# Substitutions in an antibody Fv facing a Persephonella PH domain-containing protein

A surface that mixes acidic side chains with exposed hydrophobic ones poses a chemical problem: a binder must cover the nonpolar groups without stripping water from charges it cannot pair. This antibody Fv faced such a site on the strands and loops of a PH domain-containing protein from Persephonella. All structures and binding outcomes described here were predicted computationally, not measured.

Target: MFVQIDEGVYINSDMVTAVELSVVSSEPYGEIFRWAFYTNAGEKSVFFSKDFDSREEAENWFENIRFMINKG

Starting design: VH: QITLKESGPTLVKPTQTLTLTCTFSGFSLSTKMVGVSWIRQPPGKALEWLASILWNDKKYYNPSLKSRLTVTKDTSKNQVVLTMTNMDPVDTATYYCARIYYLKMAYWGQGTLVTVSS VL: DIQMTQSPSSLSTSVGDRVTITCRASQDVDILLAWYQQKPGKAPKLLIYDARTLLSGVASRFSGSGSGTDFTFTISSLQPEDVATYFCQQLWSSNTTFGQGTKLEIK

Predicted structure:
């Protein structure tokens, strides 16, 4: 099923092979957290979730998404 | 639906001050990690970022133009205002405002052409 | 300032061909790079953010790759509607900068 992971971004949950928390730093925002969803579609197969400004916020969001993915 | 629109004069004389207003809808500058950026493009040339203002009132300016630029916001009116002093014919460009959300500029206004000429 | 250098500055190729455009940053920008399409008289349209993430509604023939200083934008099979100018942008620094653009034409 398709799951929305950001504004205008959907992934097919059946094709996700791995998920990891990605952290980047930028000058205006400092540390920004996002989840990387890996699929079997080669190099262009990485999709990022919406951004979070804290690890706790990112982890809470992922628990809700993981629950949705596991249901179906 | 997120939209932005630039308004202001289309013709400015050299040495005058340009004031442009970005009016937007579908989002608020009170939302964390949201901002509005001003970008210009001289005819047939590259995009040049001018200034950004964020939800927390942090302001960033292109270092080469910083002395000429001021950006302010009115969150209750959903407006951002850019002021650029001492206009010159080389400043002739299309001026855009765009929403930045974290590090994405997915929503742009249509742009307004500002011509600087005697 | 972080300079973004695109190559080539213009490109003329045939429908169905693979198109490759590169962007080099003067310093490390991590994955904080975007690609835009711009048609004459229009605002830039965001296609790819975070170096490789395709915005929803963007055709799957578009892709991006790279990190650090070297980035690549690819159109796997050029279509007539892809005639446009393409720009990269680094968003690592508050002084965000754009590449000079690549004008893509069909011969």
């Amino acid at each position: 099923m398709f799951v929305q992971i950001d504004e205008g971004v959907y992934i097919n949950s059946d094709m996700v092979t791995a998920v990891e928390l990605s952290v980047v730093s930028s000058e205006p925002y400092g540390e920004i957290f996002r989840w990387a969803f890996y699929t079997n579609a080669g190099e262009k197969s990485v999709f990022f979730s919406k951004d979070f400004d804290s690890r706790e916020e990112a982890e809470n969001w992922f628990e809700n998404i993981r629950f949705m993915i596991n249901k179906g | 639906q997120i939209t932005l629109k630039e308004s202001g004069p289309t013709l400015v004389k050299p040495t005058q001050t340009l004031t442009l207003t970005c009016t937007f809808s579908g989002f608020s500058l009170s939302t964390k990690m949201v901002g509005v950026s001003w970008i210009r493009q001289p005819p047939g040339k590259a995009l040049e970022w001018l200034a950004s203002i964020l939800w927390n009132d942090k302001k960033y300016y292109n270092p080469s133009l910083k002395s000429r630029l001021t950006v302010t916001k009115d969150t209750s009116k959903n407006q951002v205002v850019l002021t650029m002093t001492n206009m010159d014919p080389v400043d002739t460009a299309t001026y855009y405002c765009a929403r930045i959300y974290y590090l994405k500029m997915a929503y742009w206004g249509q742009g307004t052409l500002v011509t600087v000429s005697s | 300032d972080i300079q973004m250098t695109q190559s080539p500055s213009s490109l003329s190729t045939s429908v169905g061909d693979r198109v490759t455009i590169t962007c080099r940053a003067s310093q490390d920008v991590d994955i904080l790079l975007a690609w835009y399409q711009q048609k004459p008289g229009k605002a830039p349209k965001l296609l790819i953010y975070d170096a490789r993430t395709l915005l929803s509604g963007v055709a799957s023939r578009f892709s991006g790759s790279g990190s650090g200083t070297d980035f690549t934008f690819t159109i796997s099979s050029l279509q007539p509607e892809d005639v446009a100018t393409y720009f990269c942008q680094q968003l690592w620094s508050s002084n965000t900068t754009f590449g000079q653009g690549t004008k893509l034409e069909i011969k």

Binder residues are labelled HC (heavy chain) or LC (light chain) and numbered sequentially along each chain. Each variant was made from, and compared with, the reference, meaning the best design so far.

## HC Y to R at position 107, LC R to N at position 52, LC S to G at position 93

Together these substitutions were computed to be neutral. HC Y107 in CDR-H3 had hydrogen-bonded to target E7, whereas arginine found no steady partner despite its complementary charge. LC N52 traded contact with target V46 for a backbone hydrogen bond to target K44, and LC 93 stayed peripheral. Gains and losses may have cancelled, and the start remained the reference.

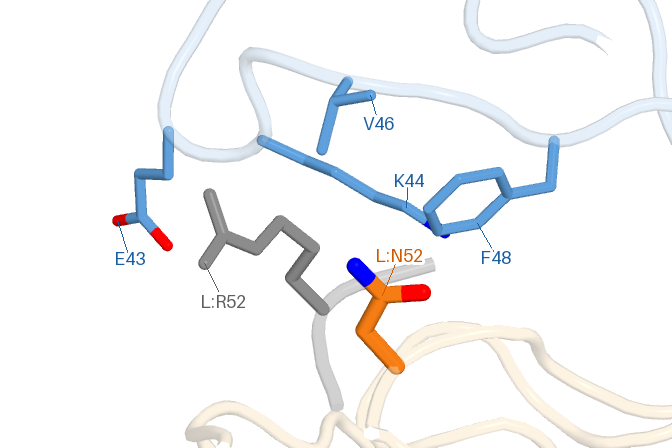
LC R to N at position 52, with the old side chain gray, the new one orange, and target E43, K44, V46 and F48 blue. In every panel, a dashed line is a polar contact in that particular model; the text counts only contacts that most of the models share.

## LC R to P at position 52

Proline in CDR-L2 was expected to neither help nor hurt, and was not kept. Contact with target V46 faded, and hydrogen bonds from HC Y107 to target E7 and LC Y49 to target D6 disappeared, suggesting that these contributed little.

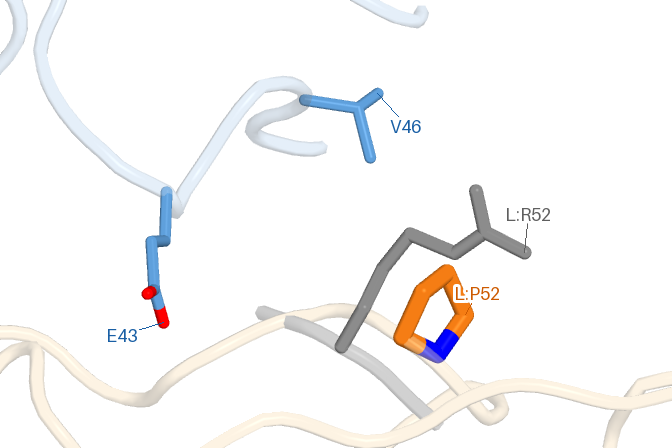
LC R to P at position 52, beside target E43 and V46.

## HC Y to F at position 102

Removing this CDR-H3 hydroxyl was computed to be favorable, giving a new reference. Tyrosine had hydrogen-bonded to the backbone of target D51 and D53 and, through its own backbone, to target Y29. Phenylalanine lost those bonds but nestled against target I32, D51, F52 and D53, while HC K104 switched its salt bridge from target D6 to D51. Burying a hydroxyl costs hydration, which its bonds may not have repaid.

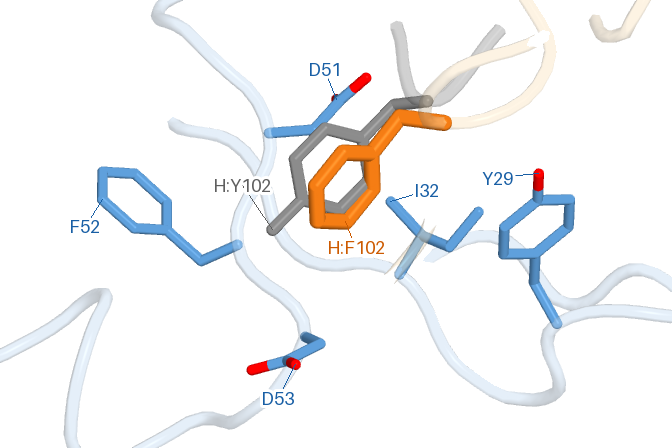
HC Y to F at position 102, among target Y29, I32, D51, F52 and D53.

## HC K to Y at position 104, LC S to R at position 93

This pair was expected to hurt greatly and was dropped. Tyrosine removed the charge that had paired with target D51, while arginine enlarged a CDR-L3 residue that had only grazed target E27 and P28. The complex could not be modelled reliably, leaving the new contacts unknown.

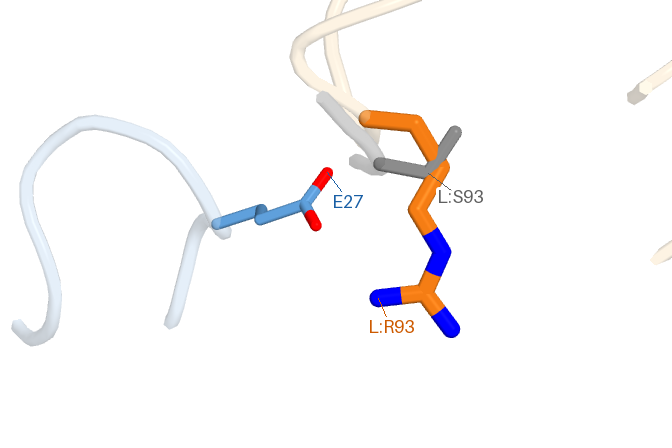
LC S to R at position 93, near target E27.

## LC W to K at position 92

Lysine in CDR-L3 was expected to help and entered the reference. Like tryptophan, it hydrogen-bonded to the backbone of target S25 and paired backbone to backbone with target E27. These unchanged contacts did not explain the gain.

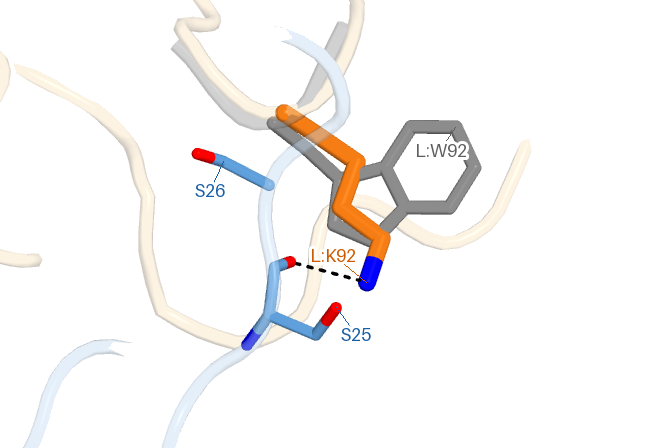
LC W to K at position 92, beside target S25 and S26.

## LC D to F at position 30, LC S to H at position 93

The two rings were computed to be strongly unfavorable and were discarded. LC D30 in CDR-L1 had only brushed target V24, and LC S93 was similarly marginal. No dependable arrangement emerged, so the cause was unclear, but sparse contact evidently did not guarantee tolerance of substitution.

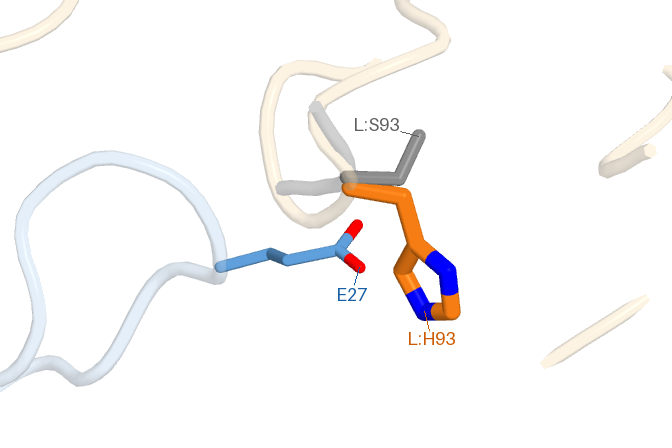
LC S to H at position 93, near target E27.

## HC Y to F at position 60, HC L to K at position 103

This variant was expected to hurt badly, so the reference stood. HC F60 in CDR-H2 preserved contact with target P28. HC L103 had lain against target Y29 and I32; lysine left I32 and hydrogen-bonded to the backbone of target E27. Putting charge on a hydrophobic patch was a plausible cause, although neither substitution was tried alone.

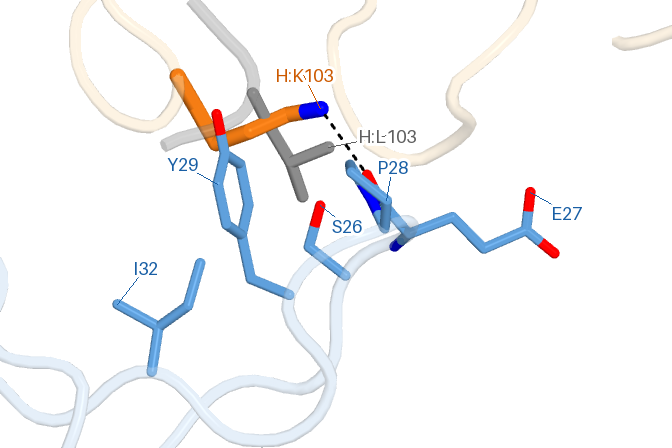
HC L to K at position 103, with target S26, E27, P28, Y29 and I32.

## HC K to H at position 32, HC M to F at position 33

Computed to be highly unfavorable, this CDR-H1 pair was not retained. Histidine lost the lysine's salt bridge to target D53. Phenylalanine still touched target Y29 and D53 but lacked methionine's backbone hydrogen bond to Y29. New salt bridges to target D6 and E7 apparently did not compensate.

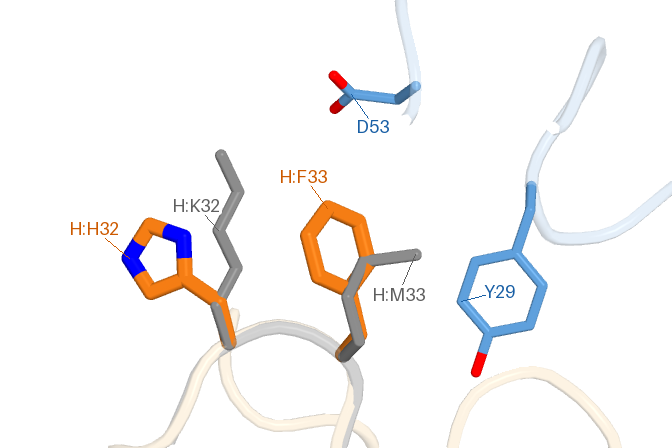
HC K to H at position 32 and M to F at position 33, near target Y29 and D53, with the old binder overlaid on the new pose.

## HC L to W at position 103, LC K to H at position 92

These substitutions were expected to hurt substantially and were set aside. HC W103 touched target P28 and Y29 but not I32, and LC H92 lost the bond to target S25. Losing target I32 again accompanied a setback, hinting that leucine's shape suited that patch.

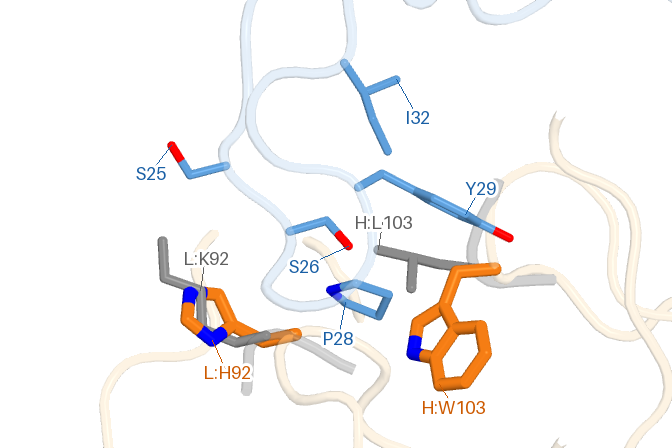
HC L to W at position 103 and LC K to H at position 92, with target S25, S26, P28, Y29 and I32.

## HC L to F at position 54, HC F to L at position 102, HC L to Y at position 103

The trio was computed to be very unfavorable and was dropped. HC L54 had scarcely reached target P28 and Y29, whereas HC F102 and L103 had both covered target I32. Reshaping that pair may have spoiled the fit, but no trustworthy pose was available to show it.

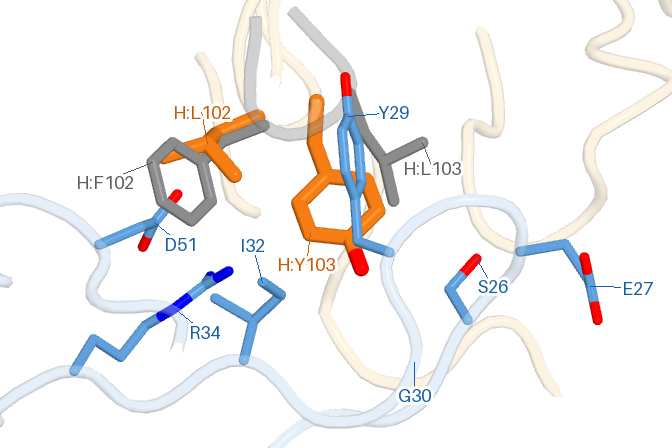
HC F to L at position 102 and L to Y at position 103, near target Y29, I32, R34 and D51.

## HC F to A at position 102, LC L to E at position 32, LC S to T at position 94

Expected to hurt severely, this variant was also rejected. Alanine removed the ring lying against target I32 and F52, glutamate put charge where leucine had met target V24 and S26, and threonine added bulk beside target E27. Any could have mattered, and the binder's placement was uncertain.

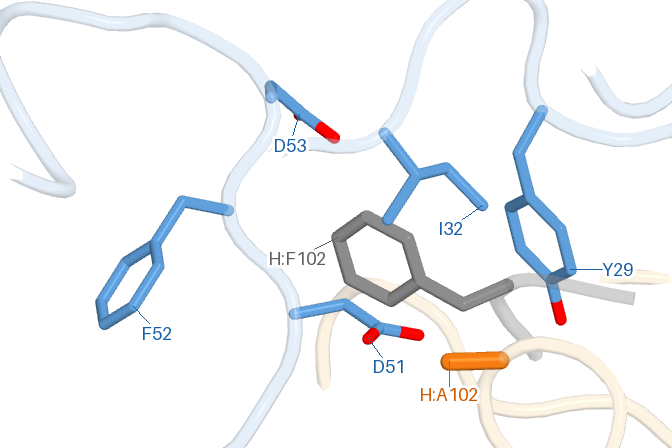
HC F to A at position 102, among target Y29, I32, D51, F52 and D53.

## HC K to Y at position 104

Alone, this substitution was computed to be strongly unfavorable and was not kept. The salt bridge to target D51 vanished, and tyrosine made no lasting contact. Lysine probably suited the acidic surroundings better, and its replacement could account for the earlier result with LC R93.

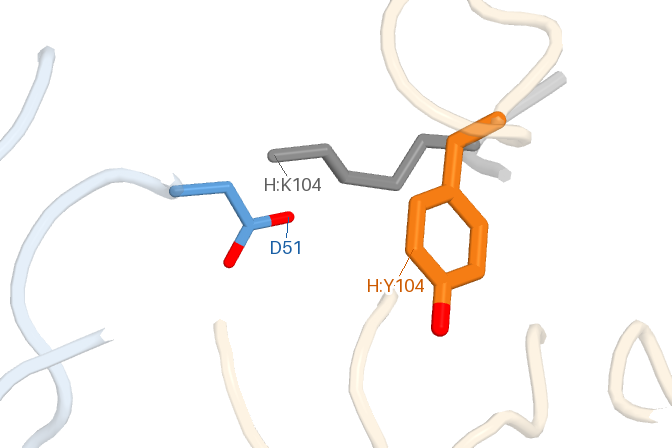
HC K to Y at position 104, near target D51.

## HC F to W at position 102, LC R to F at position 52, LC K to V at position 92

This combination was expected to help and became the reference. HC W102 kept phenylalanine's partners. LC R52 had by now only skimmed the target, whereas LC F52 rested on target F48 and made a backbone hydrogen bond to target K44. LC V92 lost the bond to target S25 but kept its backbone pairing with target E27.

The new aromatic contact may have contributed, though no substitution was isolated. HC K104 also lost its bridge to target D51, so that particular bond appeared dispensable here.

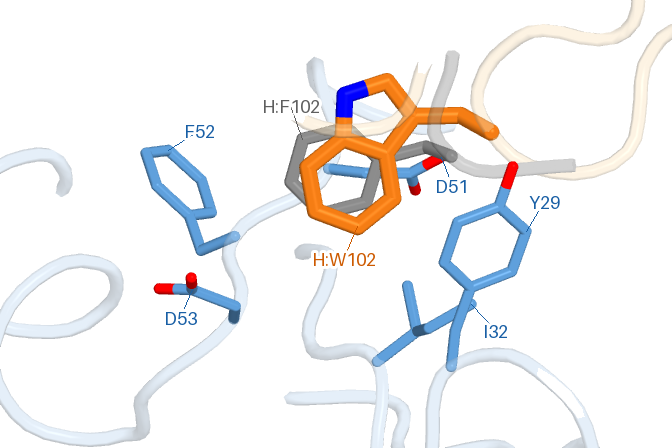
HC F to W at position 102, among target Y29, I32, D51, F52 and D53.

## HC M to P at position 33, LC F to W at position 52, LC L to H at position 54

The set was computed to be markedly unfavorable, leaving the reference unchanged. Proline kept a backbone hydrogen bond to target Y29 but lost methionine's packing against target Y29 and D53. LC W52 retained target F48 without the bond to target K44, and LC 54 stayed marginal. Either loss could have contributed.

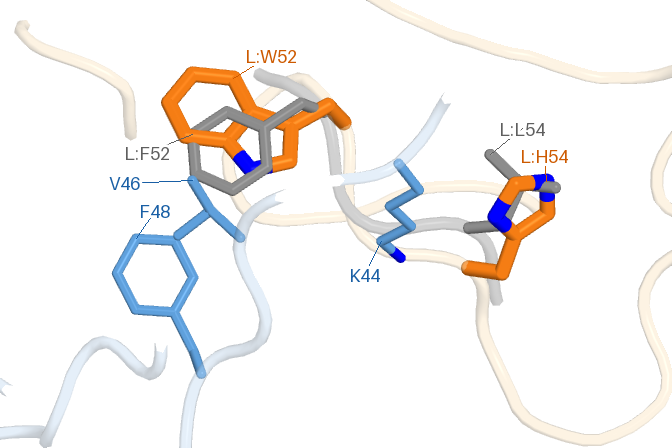
LC F to W at position 52 and L to H at position 54, beside target K44, V46 and F48.

## LC S to A at position 94

Alanine was computed to make little difference and was not adopted. The hydroxyl's bond to target E27 disappeared, while the backbone bond and contacts with target E27 and P28 survived. The hydroxyl therefore seemed to add little.

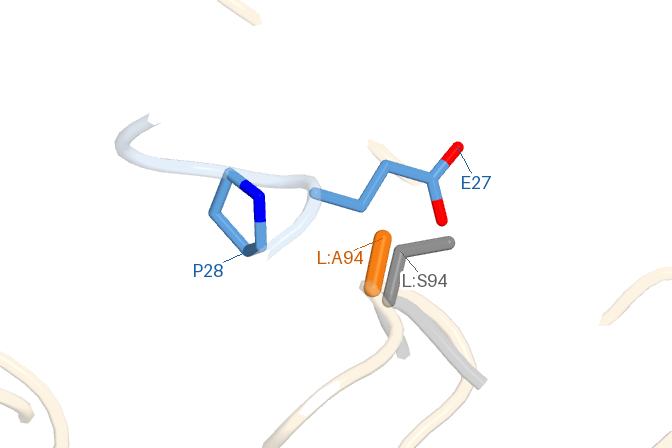
LC S to A at position 94, beside target E27 and P28.

## HC L to G at position 54, LC D to E at position 50, LC S to T at position 93

These changes were expected to hurt and were left behind. LC E50 kept the salt bridge to target R34 but lay near the like-charged target D51. Glycine gave up faint contacts with target P28 and Y29, and LC T93 remained peripheral. Repulsion or a more flexible CDR-H2 was possible, but neither was established.

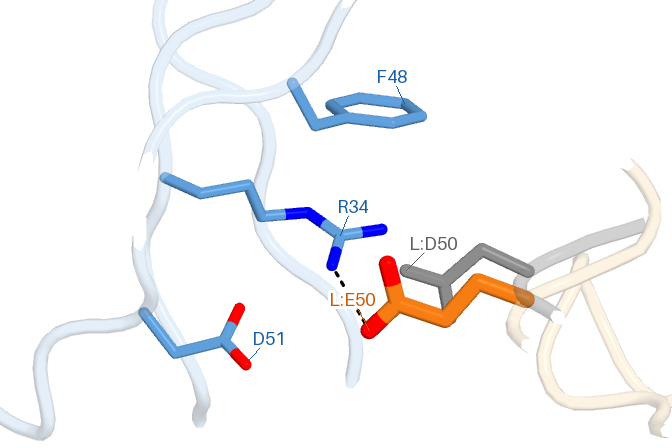
LC D to E at position 50, with target R34, F48 and D51.

## HC W to F at position 102, LC T to S at position 53

The pair was computed to be favorable and was carried forward. HC F102 kept tryptophan's contacts and added a backbone hydrogen bond to target Y29, while LC S53, like threonine, hardly reached target K44 and F48. The smaller ring may have seated the loop better, although serine's share was unresolved. LC D50 again lay near target D51, so that proximity was not prohibitive.

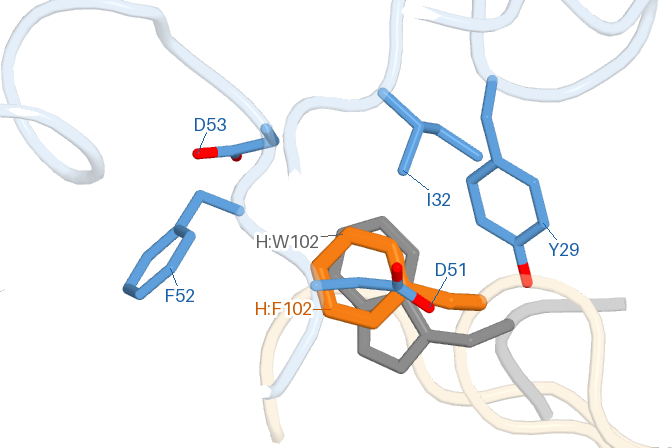
HC W to F at position 102, among target Y29, I32, D51, F52 and D53.

## The resulting design

That variant was the best overall, computed to be far more favorable than the start, with moderate confidence in its predicted interface. It carried HC Y to F at position 102, and LC R to F at position 52, T to S at position 53 and W to V at position 92.

Final design: VH: QITLKESGPTLVKPTQTLTLTCTFSGFSLSTKMVGVSWIRQPPGKALEWLASILWNDKKYYNPSLKSRLTVTKDTSKNQVVLTMTNMDPVDTATYYCARIYFLKMAYWGQGTLVTVSS VL: DIQMTQSPSSLSTSVGDRVTITCRASQDVDILLAWYQQKPGKAPKLLIYDAFSLLSGVASRFSGSGSGTDFTFTISSLQPEDVATYFCQQLVSSNTTFGQGTKLEIK

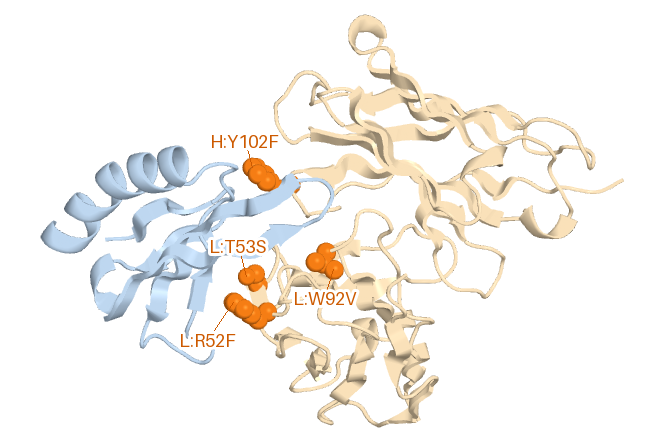
The final complex, with the target pale blue, the binder pale orange and side chains differing from the start as orange spheres.

## What the predictions favored

The predictions favored a hydrophobic CDR-H3 over target Y29, I32 and F52, with phenylalanine at HC 102 and leucine at HC 103. The best design also kept HC M33 against target Y29, LC I31 and L32 against target V24, and LC F52 against target V46 and F48.

Salt bridges joined HC K32 to target D53 and LC D50 to target R34. Lysine was strongly preferred to tyrosine at HC 104, despite having no final salt bridge. LC 92 and 94 held target E27 through their backbones and accepted some side-chain variation.

The changes to avoid, seen only in combinations, were charged or aromatic residues at HC 103, nonaromatic residues at HC 102, replacement of HC K32 or M33, charge at LC 32, and large side chains at LC 93.